Mutating a nanobody against an Acinetobacter LysR-type domain

A methionine on one of the target's helices sits in the middle of the site, ringed by side chains from all three CDRs of the binder, a nanobody. The target is an HTH lysR-type domain-containing protein from an unclassified Acinetobacter. Every structure here is computed, and every statement about binding is inferred from those models, never measured.

Target sequence: MDRNLQFLAPLNGINEKRLRYFYTVMMFGSMRKAADILNIEQSAMSRQIQLFESELKINLFKRKGRHIIPTEAAYLVLEYFKENKNRENELFDSLT

Starting nanobody: EVQLVESGGGLVQAGGSLRLSCVASGISLDDNAMAWYRQPPGNERDWVATIFGNKAYYADSVKGRFTVSRDNAKNTLYLQMNSLEPEDTATYYCWDVTKVIWGQGTLVTVSS

Structure prediction before any mutation:
């Protein structure tokens, strides 16, 4: 196995669907509103967020009753993926 | 380079109103989903409102009292806050969801 592929495995192994679901919850501040926007059941949204948290081995949201609040880790995860996209764009700009 | 600068915060009596502004440079607000978040003292940041396309979405706690809007000519996002309550006391941040860029925040203090 290529050593570079091993270091990138968690990033390359990130489920794009779950990442999209995570961003939508952050964008609209609620599992219910995000599920409505994506035209899926709220239980399916909640399950996908739980799977994403398990995949990353971190808690992205905490619950207060029926309300959810992003953890500090959620904001760090957003920043991490933004920086990776920026690095990808810089690479492609350099190759052209 | 992309910057978001919030302004318009201050001290206001309960029942009062404020209008927050978020001026963007280096990007067009037309192309992006934009949101307001707030962080009460000693608490986590929490979602307030989102404008996406021609639609606005609000947290239940502010619905009917707050209005988010956008002025394309000024590249500015607004949050009109009416009927303010002490629980609205927080630092308010605008957020470009797509670019994952936050402003510095503007403090709103609502006294009883």

Numbering runs sequentially along each chain, with no antibody scheme. The central methionine is target M27. Each round mutates the parent, meaning the best design so far.

Round 1 makes V97→N in CDR3, where the valine rests against target M27. The predicted verdict is reduced binding. The variant has no reliable docked position, so its contacts cannot be read, but a polar amide is probably a poor partner for methionine. The parent stays.

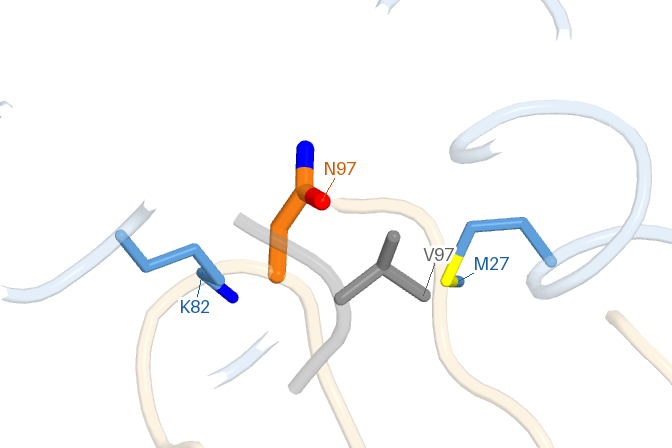
V97→N near target M27 and K82, with the old side chain gray, the new one orange and target residues blue. Only one of the repeated predictions is pictured each time, with dashes for its possible hydrogen bonds; only those that persist from model to model count as bonds in the text.

Round 2 makes Y57→F/V97→H. Y57, in CDR2, lies on target F28 and I37, and V97 on target M27. Swap in the pair and the binder is predicted to end up much weaker, again without a dependable placement. Histidine is bulkier and more polar than valine, while phenylalanine only removes a hydroxyl, but this round cannot separate them. Both are dropped.

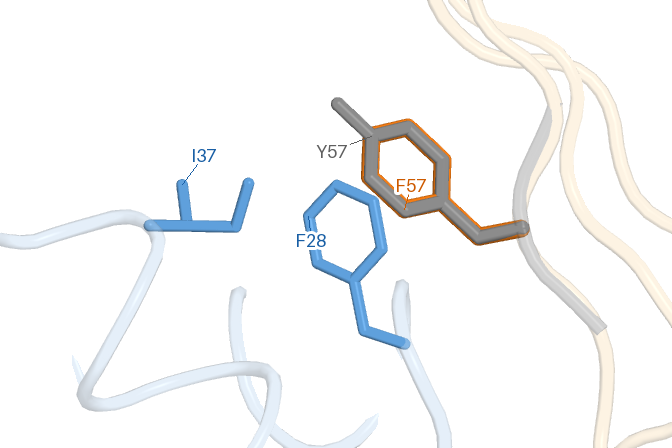
Y57→F laid onto the parent's pose, with target F28 and I37.

Round 3 makes Y58→W/V97→I. Y58, in CDR2, only grazes target K33, while V97 contacts target M27. This form is modelled to grip about as tightly as the parent. W58 remains marginal, and I97 keeps the methionine contact, plausibly because it is nonpolar and beta-branched like valine. Neither is kept.

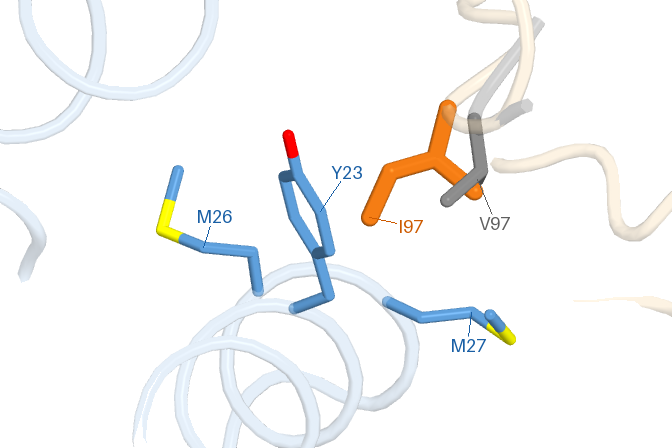
V97→I beside target Y23, M26 and M27.

Round 4 makes F52→Y/K99→D. F52 in CDR2 brushes target F28, and K99 in CDR3 brushes target K82. The computed verdict is improved binding. Y52 settles against target M27 and F28, while D99 stays peripheral. Closer ring packing may help, as may removing a positive charge near a lysine, though neither mutation is tested alone. This becomes the parent.

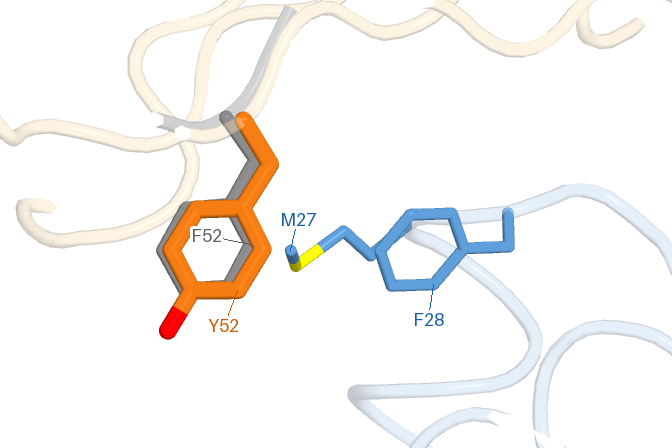
F52→Y beside target M27 and F28.

Round 5 makes Y52→L/W95→S. Y52 sits on target M27 and F28, and W95 in CDR3 covers target M26 and L78. With these swaps, the expected result is a much weaker binder. L52 only skims F28 and S95 loses steady contact with the target. Losing both aromatic rings probably uncovers hydrophobic surface, which a new hydrogen bond from binder N43 to target K64 does not offset. The parent stays.

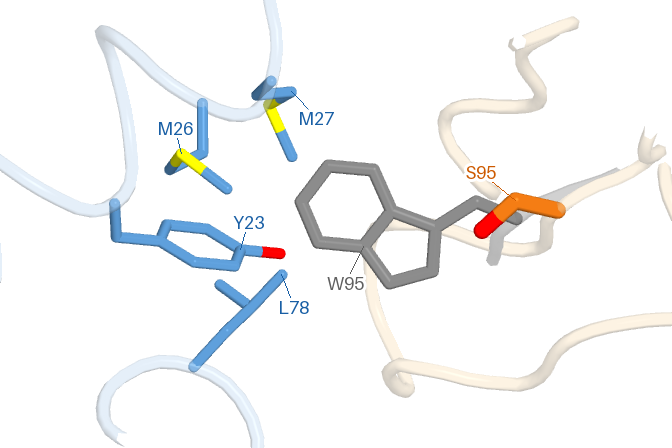
W95→S with target Y23, M26, M27 and L78.

Round 6 makes T50→V/T98→I. T50 in CDR2 hydrogen-bonds to the backbone of target M27 and leans on F28, while T98 in CDR3 just reaches target Y23. This form is predicted to grip far less tightly, and it finds no trustworthy binding position. Valine has threonine's shape but lacks the hydroxyl, so the lost hydrogen bond is a likely cause, though I98 may share the blame. Both are discarded.

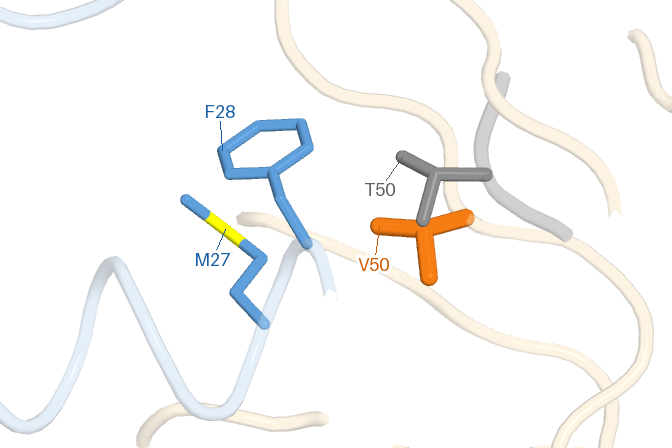
T50→V beside target M27 and F28.

Round 7 makes D99→E, where the aspartate has only slight contact with target K82. The modelled verdict is essentially unchanged binding. The longer E99 forms a salt bridge with K82 and adds a backbone hydrogen bond to it. An ion pair at the rim may gain little over contact with water. D99 is retained.

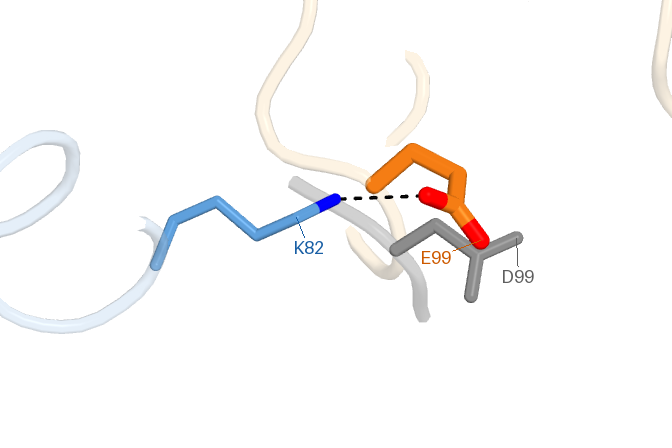
D99→E with target K82.

Round 8 makes L29→I/Y58→Q. L29 in CDR1 has no lasting contact with the target, and Y58 grazes target K33. Swap these in and the binder is predicted to end up stronger. I29 still sits away from the target and Q58 still only grazes K33, so the contacts do not explain the gain. Both mutations carry forward.

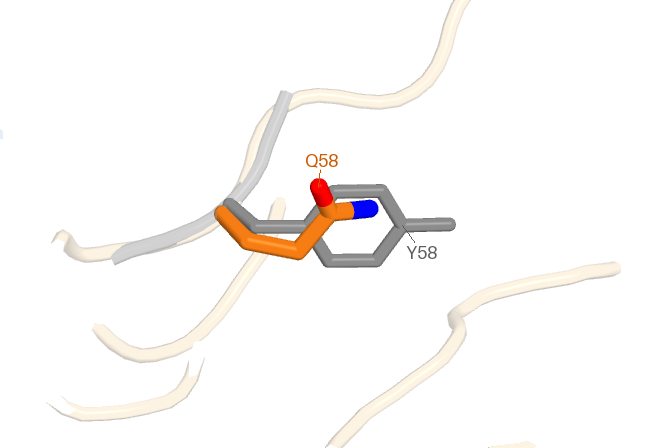
Y58→Q, with no target residue close enough to be drawn.

Round 9 makes V97→R/T98→D. In this parent, V97 lies against target Y23 and M27 and its backbone hydrogen-bonds to Y23, which T98 touches lightly. The doubly charged form is computed to grip less tightly. R97 keeps M27 but loses Y23, and D98 has no steady partner. Other contacts shift, with binder W47 and T50 gaining interactions with target M27. Charges probably suit this largely nonpolar patch poorly. The parent stays.

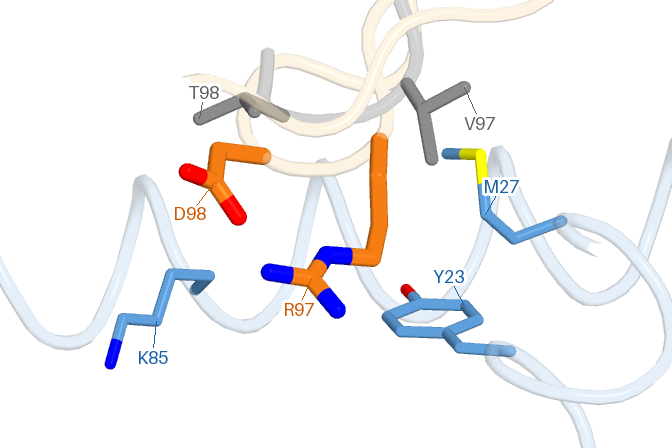
V97→R/T98→D with target Y23, M27 and K85.

Round 10 makes D99→Q/I101→L, at CDR3 positions that both skim target K82. The predicted verdict is about the same binding. Q99 remains marginal and L101 falls out of contact. Binder Y37 gains packing with target Y75, while V97 loses its hydrogen bond to target Y23. A negative charge at 99 appears dispensable. Neither mutation is kept.

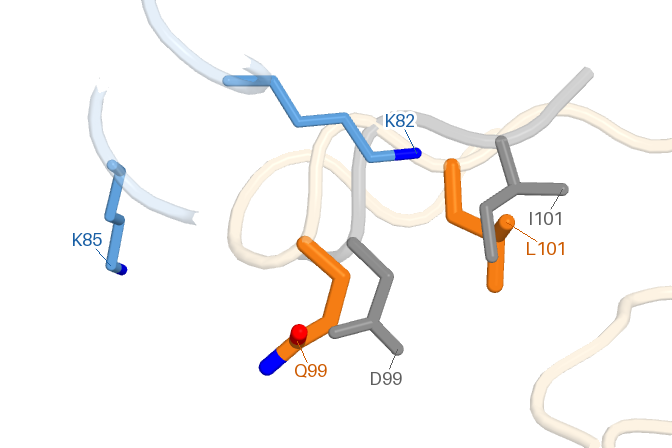
D99→Q/I101→L near target K82 and K85.

Round 11 makes Y57→V/D99→S. Y57 spans target F28 and I37, and D99 sits at the edge of target K82. With this pair the binder is expected to end up weaker. V57 touches F28 and K33 but no longer I37, and the S99 backbone hydrogen-bonds to K82. Binder R45 also trades its hydrogen bond to target Y75 for a salt bridge with target E72. Since position 99 has tolerated other changes, the lost ring is the likelier cause. Both are dropped.

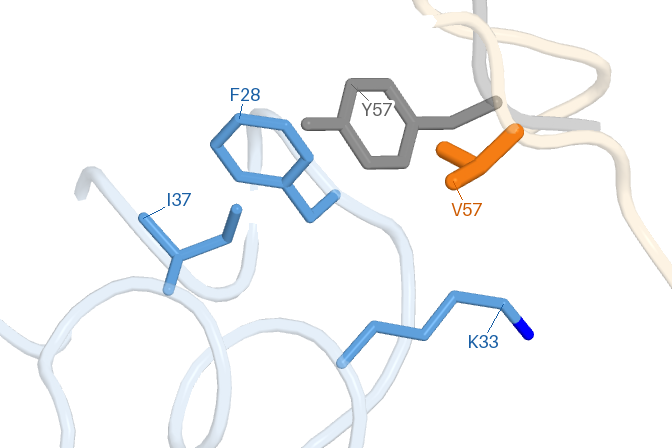
Y57→V with target F28, K33 and I37.

Round 12 makes V100→I in CDR3. The valine contacts target L78 and K82, and its backbone hydrogen-bonds to K82. The I100 form is predicted to grip more tightly. It keeps those interactions and also reaches target Y23 and F81, although binder D46 loses its packing against target H67. The extra carbon probably fills a hydrophobic recess that valine leaves partly empty. This becomes the parent.

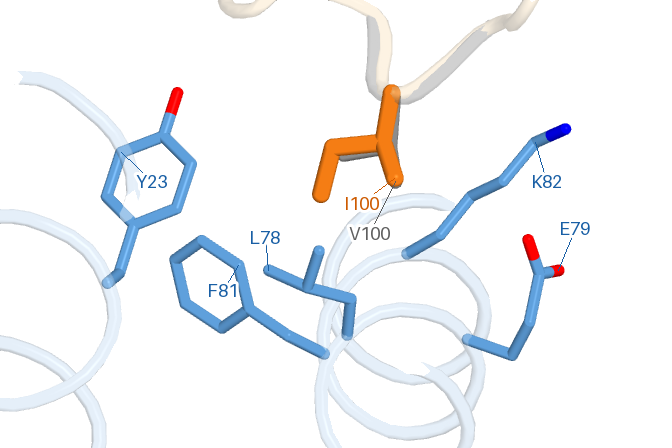
V100→I among target Y23, L78, E79, F81 and K82.

Round 13 makes Y57→D, replacing the ring that lies across target F28 and I37. The computed verdict is reduced binding. D57 loses both partners and touches only target K33, with no salt bridge. A short, charged side chain apparently cannot cover this nonpolar patch. Y57 stays.

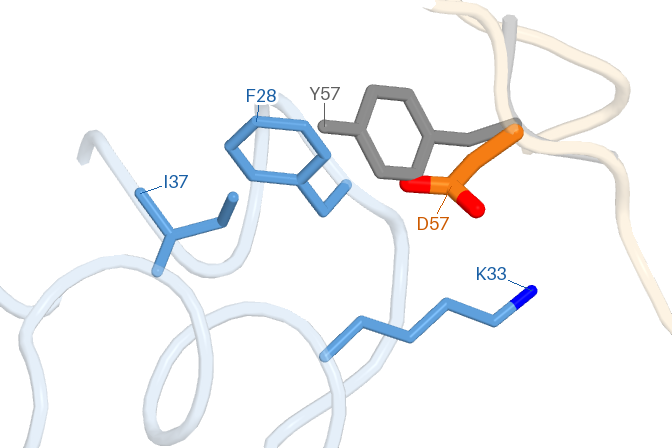
Y57→D with target F28, K33 and I37.

Round 14 makes Y57→F, at the same contact with target F28 and I37. Swap in phenylalanine and predicted binding is much like the parent's. F57 keeps both partners, so the ring seems to matter more than the hydroxyl. That points to V97→H as the problem in round 2, although the parent was different then. The parent is unchanged.

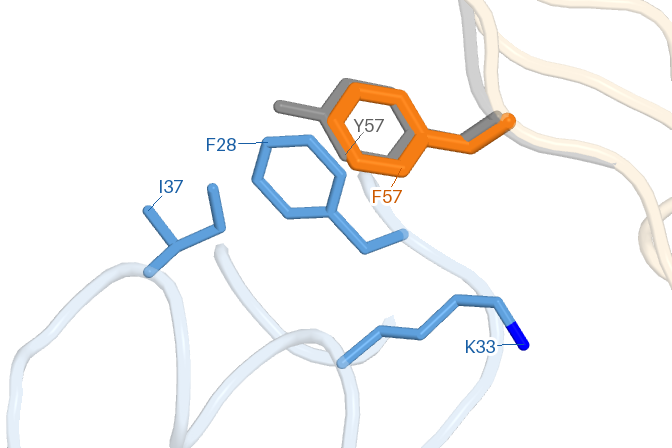
Y57→F with target F28, K33 and I37.

Round 15 makes Y57→F/I100→A. Y57 rests on target F28 and I37, and I100 nestles among target Y23, L78, F81 and K82. This form is modelled to grip far less tightly and cannot be docked reliably. Y57→F alone is neutral on this parent, so the loss points to alanine, which presumably leaves the recess empty. The pair is discarded.

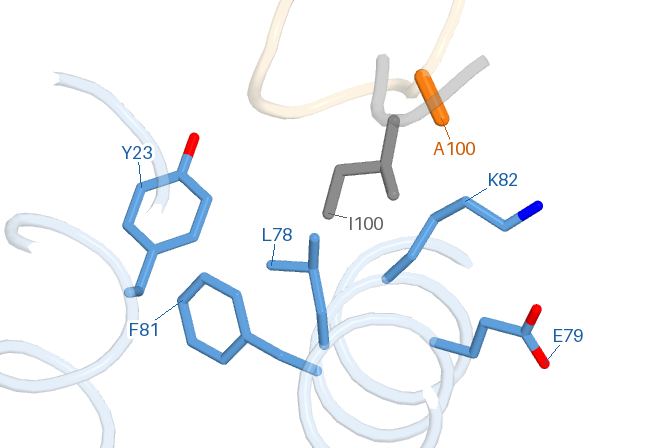
I100→A among target Y23, L78, E79, F81 and K82.

Round 16 tries V97→N on the current parent, where the valine contacts target Y23 and M27 and bonds to Y23 through its backbone. The predicted verdict is sharply reduced binding. N97 keeps M27 but loses Y23, and binder I100 slips off target F81, even as binder T50 and W95 gain packing with M27. Valine may both cover nonpolar surface and hold CDR3 in register. It stays.

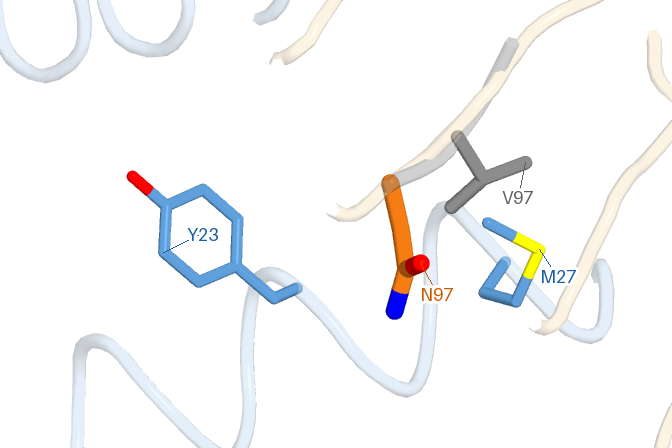
V97→N beside target Y23 and M27.

Round 17 makes V97→L/T98→L. V97 holds target Y23 and M27, and the T98 backbone now hydrogen-bonds to target K85. With both leucines, the binder is predicted to end up much weaker. L97 keeps M27 and the hydrogen bond to Y23 but no longer lies against that ring, and the L98 backbone bonds to Y23 instead of K85. Losing beta-branching at either position may reshape the loop, so hydrophobicity alone seems insufficient. Neither is kept.

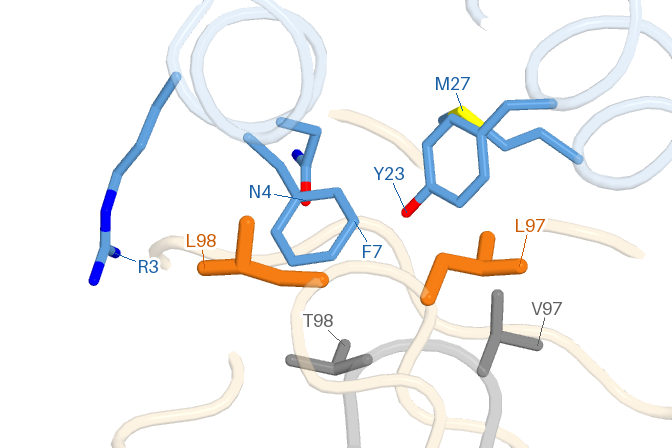
V97→L/T98→L with target R3, N4, F7, Y23 and M27.

The best design is the parent from round 12, carrying L29→I/F52→Y/Y58→Q/K99→D/V100→I. It is predicted to bind far better than the starting nanobody, and its interface is modelled with confidence.

Final nanobody: EVQLVESGGGLVQAGGSLRLSCVASGISIDDNAMAWYRQPPGNERDWVATIYGNKAYQADSVKGRFTVSRDNAKNTLYLQMNSLEPEDTATYYCWDVTDIIWGQGTLVTVSS

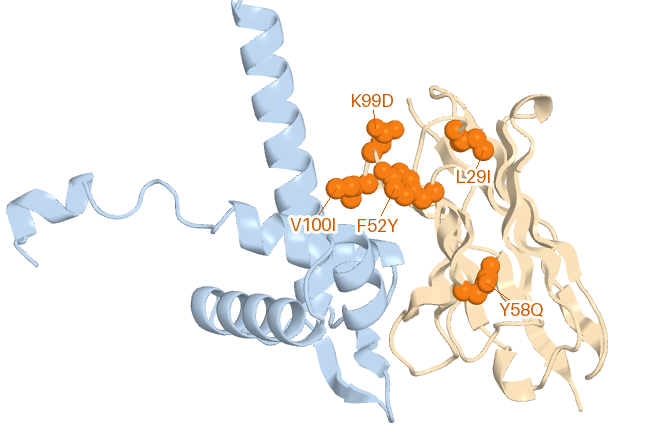
The final complex, with the target pale blue, the binder pale orange and side chains that differ from the start as orange spheres.

The predictions favor close nonpolar packing around target M27 and its neighbors. Binder position 100 does best with isoleucine, reaching target Y23, L78, F81 and K82. Position 97 favors a beta-branched hydrophobe against target Y23 and M27: valine, or isoleucine in the one pairing tried. Position 57 favors tyrosine or phenylalanine over target F28 and I37. The models also support keeping W95 on target M26 and L78, Y52 on target M27, T50 bonded to the M27 backbone, and T98, though none of these is mutated alone.

The binder's framework supplies much of the rest and is untested. Y37, R45 and W102 meet target Y75, W47 lies along target F28, G29 and K33, and D46 hydrogen-bonds to target H67. Binder E44 and D60 form salt bridges with target K62 and K33, respectively.

The predictions disfavor polar or charged side chains at binder 97, loss of the ring at 57, and a small residue at 100. Position 99 tolerates several polar side chains, and adding a salt bridge there brings no clear predicted gain.